# Nanobody substitutions against the flagellar protein FliL

Target, FliL from Rhodobacterales (possibly a single domain): MILAPAATIAHAHETSVLPDIAFVPLEPVTITLGEVAANIHLRFTAQLEVESARKDEVTLLVPRILDVLNGYLRAVEVSELGDPNALVRLRSQMLRRIQIVTGEGRVRDLLVTEFVLN

Starting nanobody (VHH): QVQLVESGGGLVQAGGSLRLSCAASGRTFVLLYVGWFRQAPGKEREFVAAISMIRPKTYYADSVKGRFTISRDNAKNTVYLQMNSLKPEDTAVYYCAATNSLISDISDPDVYNYWGQGTQVTVSS

The predicted pose of the binder on its target:
Amino acid sequence: MILAPAATIAHAHETSVLPDIAFVPLEPVTITLGEVAANIHLRFTAQLEVESARKDEVTLLVPRILDVLNGYLRAVEVSELGDPNALVRLRSQMLRRIQIVTGEGRVRDLLVTEFVLN
Amino acid sequence: QVQLVESGGGLVQAGGSLRLSCAASGRTFVLLYVGWFRQAPGKEREFVAAISMIRPKTYYADSVKGRFTISRDNAKNTVYLQMNSLKPEDTAVYYCAATNSLISDISDPDVYNYWGQGTQVTVSS
């Protein structure tokens, strides 16, 4: 079997003329808060901002990222949610934990699209 | 679902007082903030005050600090805005608003998911 020349693949690879940013969507994370009978859930939806070249490797890490976020969010105290800076603080904490799991240079930012009680 | 109903608006002379009420019903236990906004004719909706439903913490626009007090009565699922030392510039439709979202700017009307119908406050000079 003859493999395609590496030069052909290399010409298709370069994204210097394309946007340098890509987004990796995360499946929604839902955590039950307080008493289960009260039926109060914290719903978190987000996307990861990554460099385009890193998109595939970050996508492979999504299950590990979700595991870390589930663990973090289950430990959040309800009283923390009543602070108008809570979104900024929790986003910063989650981003830090994601970056520890994924290694430096892979995930640039966490874009929170929904963070609600329901 | 959450429903908000305002009451207590009216006509009052400058220097007078009014208390607005916002009665909440439905799944009120999911609310993180309840607040008041106002809108005068030809102007943008403006933040007035808000109260956390989780912590004993209140927030006020600079223009109303010291004159207005927001409070709540959990037994009645009602949030109040006590407005004292009213001025003609306080004339507006006052809206109760609430959100079940974590937020970064309590004064931004776009982060509030539930709105009442509004109640008119008119302060004559």
């Amino acid at each position: 079997m003859i493999l395609a020349p590496a030069a052909t693949i290399a010409h298709a690879h370069e994204t210097s003329v394309l946007p340098d940013i890509a987004f990796v969507p995360l499946e929604p994370v839902t955590i039950t808060l307080g008493e289960v009978a009260a039926n109060i859930h914290l719903r978190f939806t987000a996307q990861l901002e990554v460099e385009s070249a890193r998109k595939d490797e970050v996508t492979l890490l999504v299950p590990r990222i979700l595991d870390v976020l589930n663990g973090y969010l289950r430990a959040v105290e309800v009283s923390e949610l009543g602070d108008p800076n809570a979104l900024v603080r929790l986003r910063s904490q989650m981003l830090r934990r994601i970056q520890i799991v994924t290694g430096e240079g892979r995930v640039r930012d966490l874009l929170v699209t929904e963070f609600v009680l329901n | 679902q959450v429903q908000l109903v305002e009451s207590g608006g009216g006509l009052v002379q400058a220097g007078g007082s009014l208390r607005l009420s916002c009665a909440a019903s439905g799944r009120t236990f999911v609310l993180l903030y309840v607040g008041w906004f106002r809108q005068a004719p030809g102007k943008e909706r403006e933040f007035v005050a808000a109260i956390s439903m989780i912590r004993p913490k209140t927030y006020y626009a600079d223009s109303v600090k010291g004159r207005f007090t927001i409070s709540r009565d959990n037994a009645k699922n009602t949030v109040y805005l006590q407005m004292n030392s009213l001025k003609p510039e306080d004339t507006a439709v006052y809206y109760c608003a609430a959100t079940n979202s974590l937020i970064s700017d309590i004064s931004d009307p776009d982060v509030y998911n539930y709105w009442g119908q509004g109640t008119q406050v008119t302060v004559s000079s």

The site includes FliL's V78 to A86, a stretch of helix and loop, along with the strand carrying F115 to N118 and the loop residue I40. The nanobody's CDR1 and CDR3 span the stretch and the strand, while CDR2 sits over V78, G82 and P84.

All structures and binding outcomes here come from computer prediction, and none has been measured. Numbering is sequential along each chain, with no antibody scheme applied. Each mutant is built on and compared with the current lead, initially the starting nanobody.

## CDR1 and its neighbors against FliL's L81 and L117

The first mutant pairs L32P with Y33L in CDR1 and underperforms badly in silico. In the lead, L32 rests against FliL's L81 and L117, while Y33 covers G82 and P84 and hydrogen bonds to the backbone of G82 and D83. The mutant cannot be placed reliably on the target. Proline may distort the loop and leucine cannot make tyrosine's hydrogen bonds, but the two effects are inseparable here.

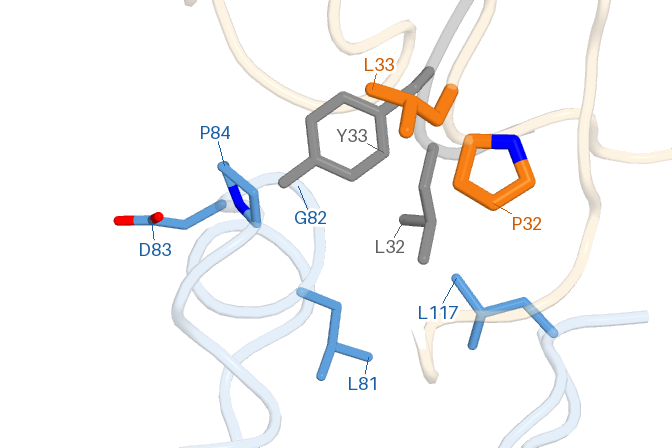
L32P and Y33L near FliL's L81, G82, P84 and L117, with old side chains gray, new ones orange and target residues blue. Throughout, dashed lines are the polar contacts of just the one model drawn; the text goes by what most predictions agree on, which may be fewer bonds.

L32W alone is predicted to destabilize the complex severely. Tryptophan touches the same target residues as leucine, L81 and L117, so the contacts offer no explanation. The larger ring may simply be hard to accommodate.

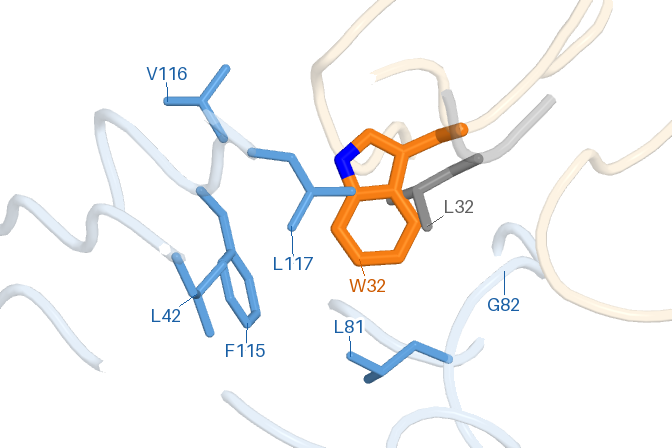
L32W near FliL's L81 and L117.

V30S, also in CDR1, is expected to reduce affinity. Valine lies against the target's L117 and N118, whereas serine keeps only L117. A small polar side chain probably covers this end of the strand less well.

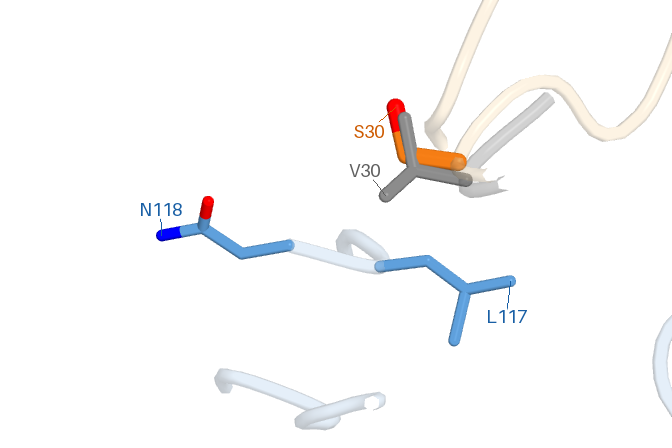
V30S beside FliL's L117 and N118.

At the same position, V30G underperforms in silico. Glycine loses FliL's N118 and only grazes L117. Together with the serine result, this suggests that valine's nonpolar bulk is useful.

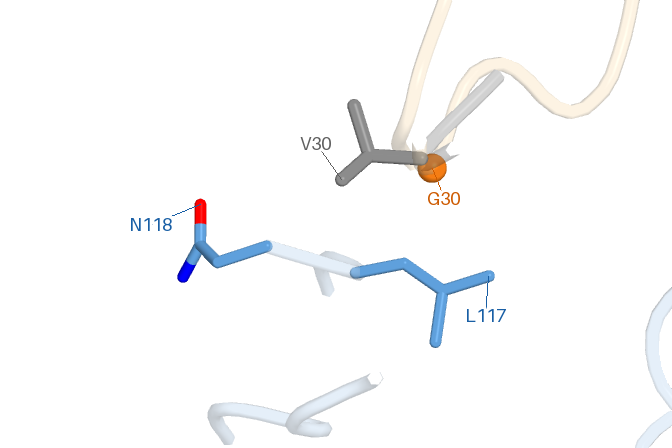
V30G beside FliL's L117 and N118.

Combining L32K in CDR1 with I54P in CDR2 is expected to reduce affinity sharply. No dependable binding mode emerges to replace L32's contacts with FliL's L81 and L117, or I54's with V78 and G82. A charge among leucines could be responsible, as could a proline constraining CDR2.

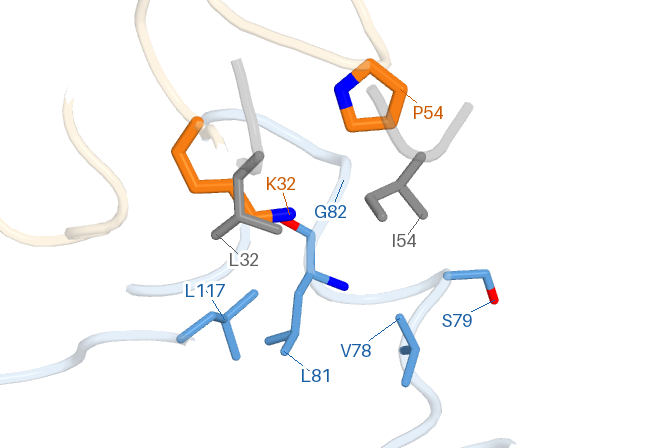
L32K and I54P near FliL's V78, L81, G82 and L117.

## CDR3 and CDR1 between FliL's P84 loop and strand

In CDR3, I103L is predicted to destabilize the complex. Isoleucine sits against the target's P84, but leucine leaves it and just brushes L87. The binder's Y33 also loses its packing against G82. Since the two side chains are isomers, shape seems to matter here beyond hydrophobicity.

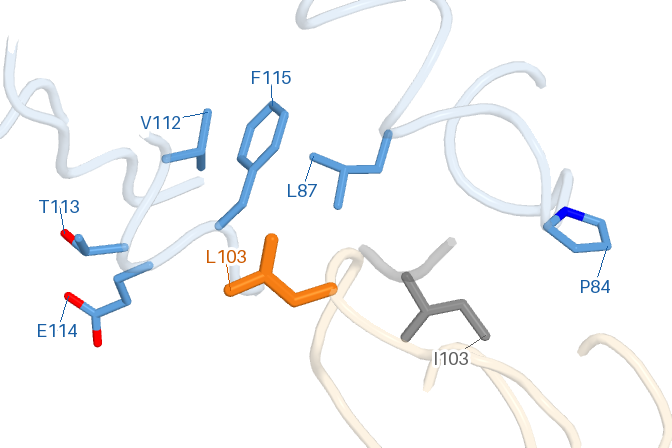
I103L near FliL's P84 and L87.

The next mutant, L32N in CDR1 with S101R in CDR3, outperforms the current lead in silico. N32 trades leucine's nonpolar contacts for a hydrogen bond to the backbone of FliL's L81. R101 lies against V116, where serine only skimmed F115 and V116. Elsewhere, the binder's I103 gains a backbone hydrogen bond with A86, and Y33 loses its bond to D83.

Asparagine's short amide suits an exposed backbone group, and arginine's long stem can cover a valine, but neither is tested alone. Both substitutions carry forward.

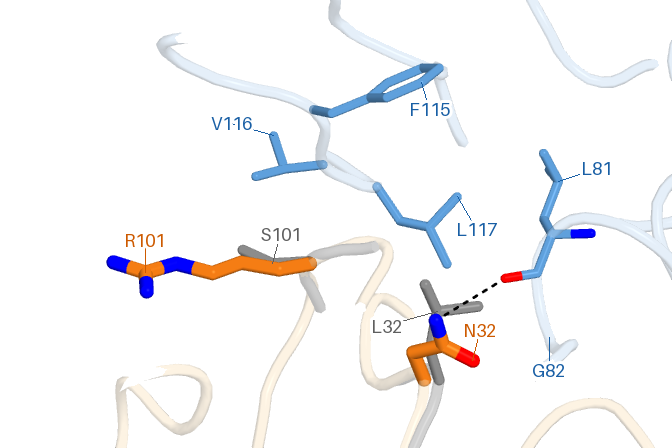
L32N and S101R near FliL's L81, F115, V116 and L117.

## CDR2 over FliL's V78 to P84

With Y59Q in CDR2, the mutant underperforms by a wide margin in silico. Tyrosine packs against the target's P84, while the glutamine version has no trustworthy docked arrangement. Aromatic rings stack well on proline, and a flexible amide is probably a poor replacement.

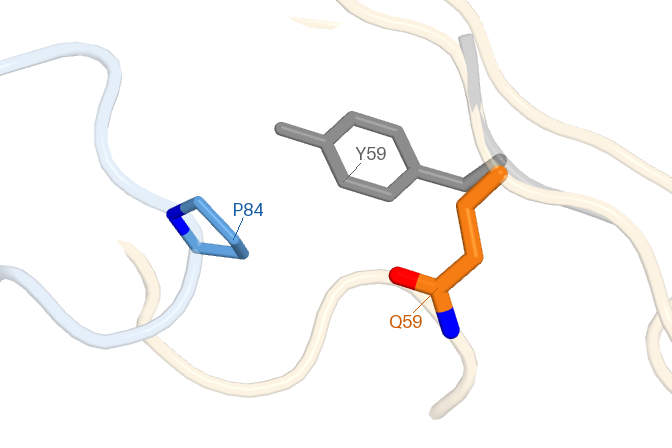
Y59Q beside FliL's P84, with the mutant overlaid on the earlier design's pose.

I54Y is expected to reduce affinity. In the current lead, I54 contacts FliL's V78, L81 and G82, whereas tyrosine contacts V78 and L117. CDR2 gains a salt bridge from R55 to the target's D83 and a hydrogen bond from Y59 to the G82 backbone. In CDR3, however, L102 loses A86, and I103 loses both P84 and its backbone bond with A86. The ring may shift the nanobody in a way that costs CDR3 more than CDR2 gains.

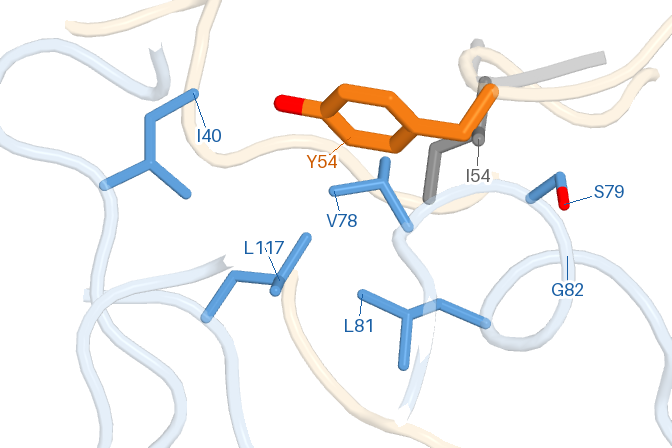
I54Y near FliL's V78, L81, G82 and L117.

## CDR3 beside FliL's F115

L102V is predicted to stabilize the complex. Leucine contacts the target's L81, A86 and F115. Valine exchanges L81 for L87 and keeps the backbone hydrogen bond with F115. A shorter, beta-branched side chain may fit more snugly while favoring the extended backbone that strand pairing needs. V102 joins the current lead.

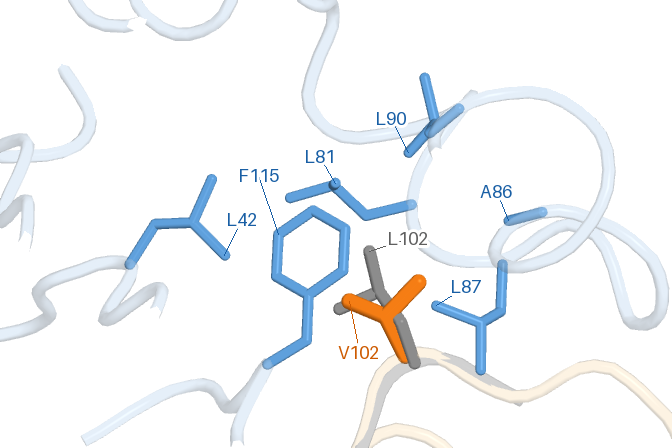
L102V among FliL's L81, A86, L87 and F115.

## CDR1 and CDR2 around FliL's I40 and G82

Together, F29M in CDR1 and R55Y in CDR2 underperform in silico. F29 leans on the target's I40, but methionine finds no lasting partner. Position 55 moves from FliL's S79 and G82 to V78 and S79. The binder's N32 and I54 pick up L117, while Y33 slips off P84. Losing the I40 or P84 contact could explain the result, though neither substitution can be singled out.

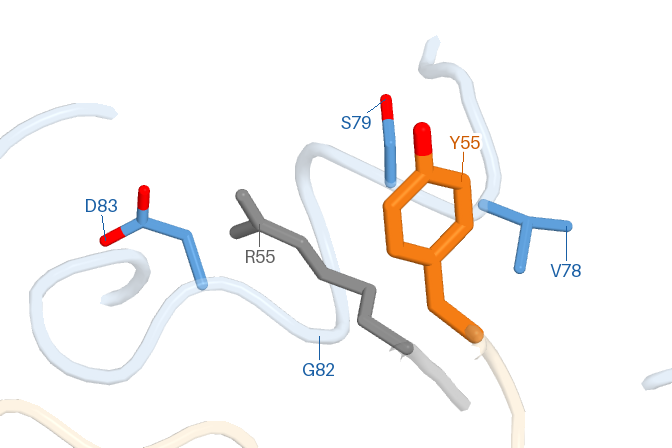
R55Y near FliL's V78, S79, G82 and D83.

For I54T in CDR2, a large reduction in affinity is expected. Threonine retains the target's V78 but loses G82. Again the binder's N32 gains L117 and Y33 loses P84. Given the tyrosine result, this position seems to need a medium-sized nonpolar side chain, and threonine is both smaller and more polar.

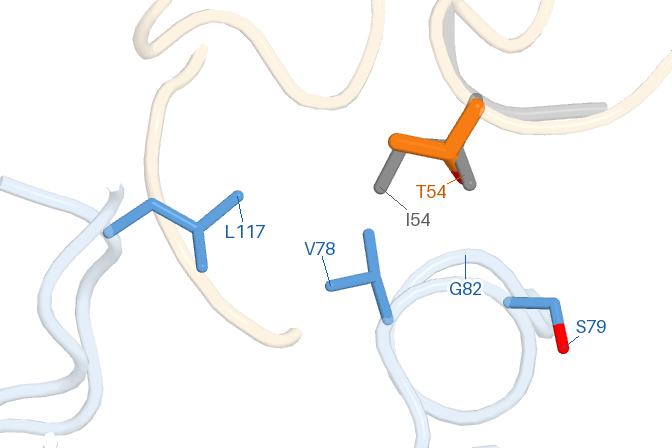
I54T near FliL's V78 and G82.

Y33F in CDR1 is expected to enhance affinity. Removing the hydroxyl sacrifices the hydrogen bond to FliL's G82 backbone, yet the ring keeps G82 and P84 and now also packs against D83. The ring's fit apparently matters more than that bond. F33 is retained in the current lead.

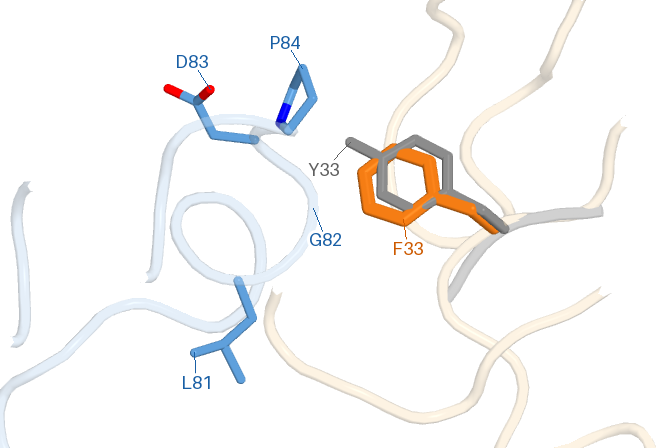
Y33F against FliL's G82, D83 and P84.

## CDR3 along FliL's P84 to L87

I103D is predicted to destabilize the complex strongly. By now, I103 both packs against the target's P84 and forms backbone hydrogen bonds with A86 and L87. Aspartate loses these and only lightly touches D83, P84 and L87. The binder's V102 gives up A86 and L87 for L81, and S104 loses L87. A carboxylate probably suits this nonpolar spot poorly, especially near FliL's acidic D83.

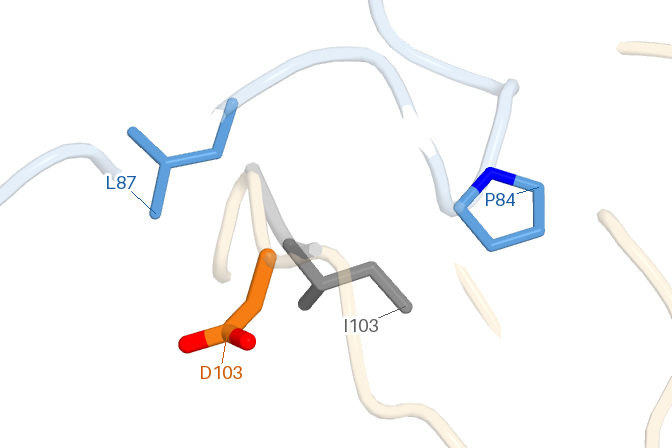
I103D near FliL's P84 and L87.

V102F underperforms heavily in silico. Phenylalanine keeps the packing and backbone bond with FliL's F115 and reaches L42, L81, V116 and L117, but it loses A86 and L87. Touching more of the target does not help here. Valine ranks above leucine and far above phenylalanine, suggesting that a compact side chain lets CDR3 settle against A86 and L87.

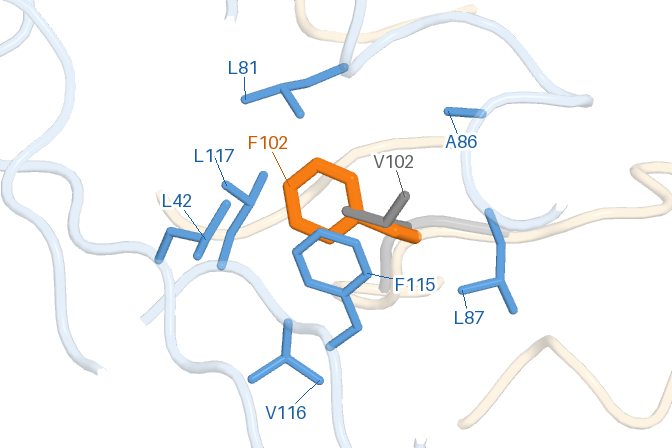
V102F among FliL's L42, L81, A86, L87, F115 and L117.

## What FliL wants from a binder

The best design carries L32N, Y33F, S101R and L102V. It far outperforms the starting nanobody in silico, and its interface is predicted with confidence.

Final sequence: QVQLVESGGGLVQAGGSLRLSCAASGRTFVLNFVGWFRQAPGKEREFVAAISMIRPKTYYADSVKGRFTISRDNAKNTVYLQMNSLKPEDTAVYYCAATNRVISDISDPDVYNYWGQGTQVTVSS

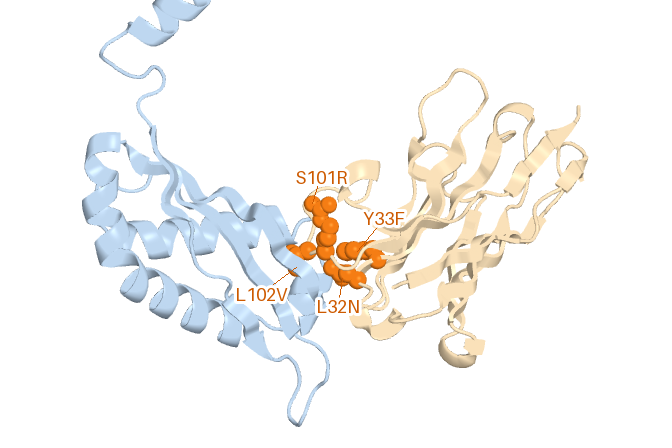
The final complex, with FliL pale blue, the nanobody pale orange and side chains that differ from the start as orange spheres.

The predictions favor a CDR3 held by backbone hydrogen bonds on both sides. The binder's N100 and V102 pair with FliL's strand at L117 and F115, while I103 bonds with A86 and L87, and D105 with P84. Compact valine at 102 and isoleucine at 103 appear to support this arrangement best among the residues tried.

FliL's P84 is a hub, surrounded by the binder's F33, Y59, I103 and I106, and the predictions favor aromatic rings at 33 and 59. They also favor isoleucine at 54 over the target's V78 and G82, and valine at 30 against L117 and N118. N32 with R101 is favored as a pair, and F29 with R55 is preferred to the one alternative pair tried.

On these predictions, avoid large rings at binder positions 32, 54 and 102, shrinking 30 or 54, glutamine at 59, and leucine or aspartate at 103. New contacts seem to be a poor trade when they pull the binder away from FliL's P84, A86 and L87.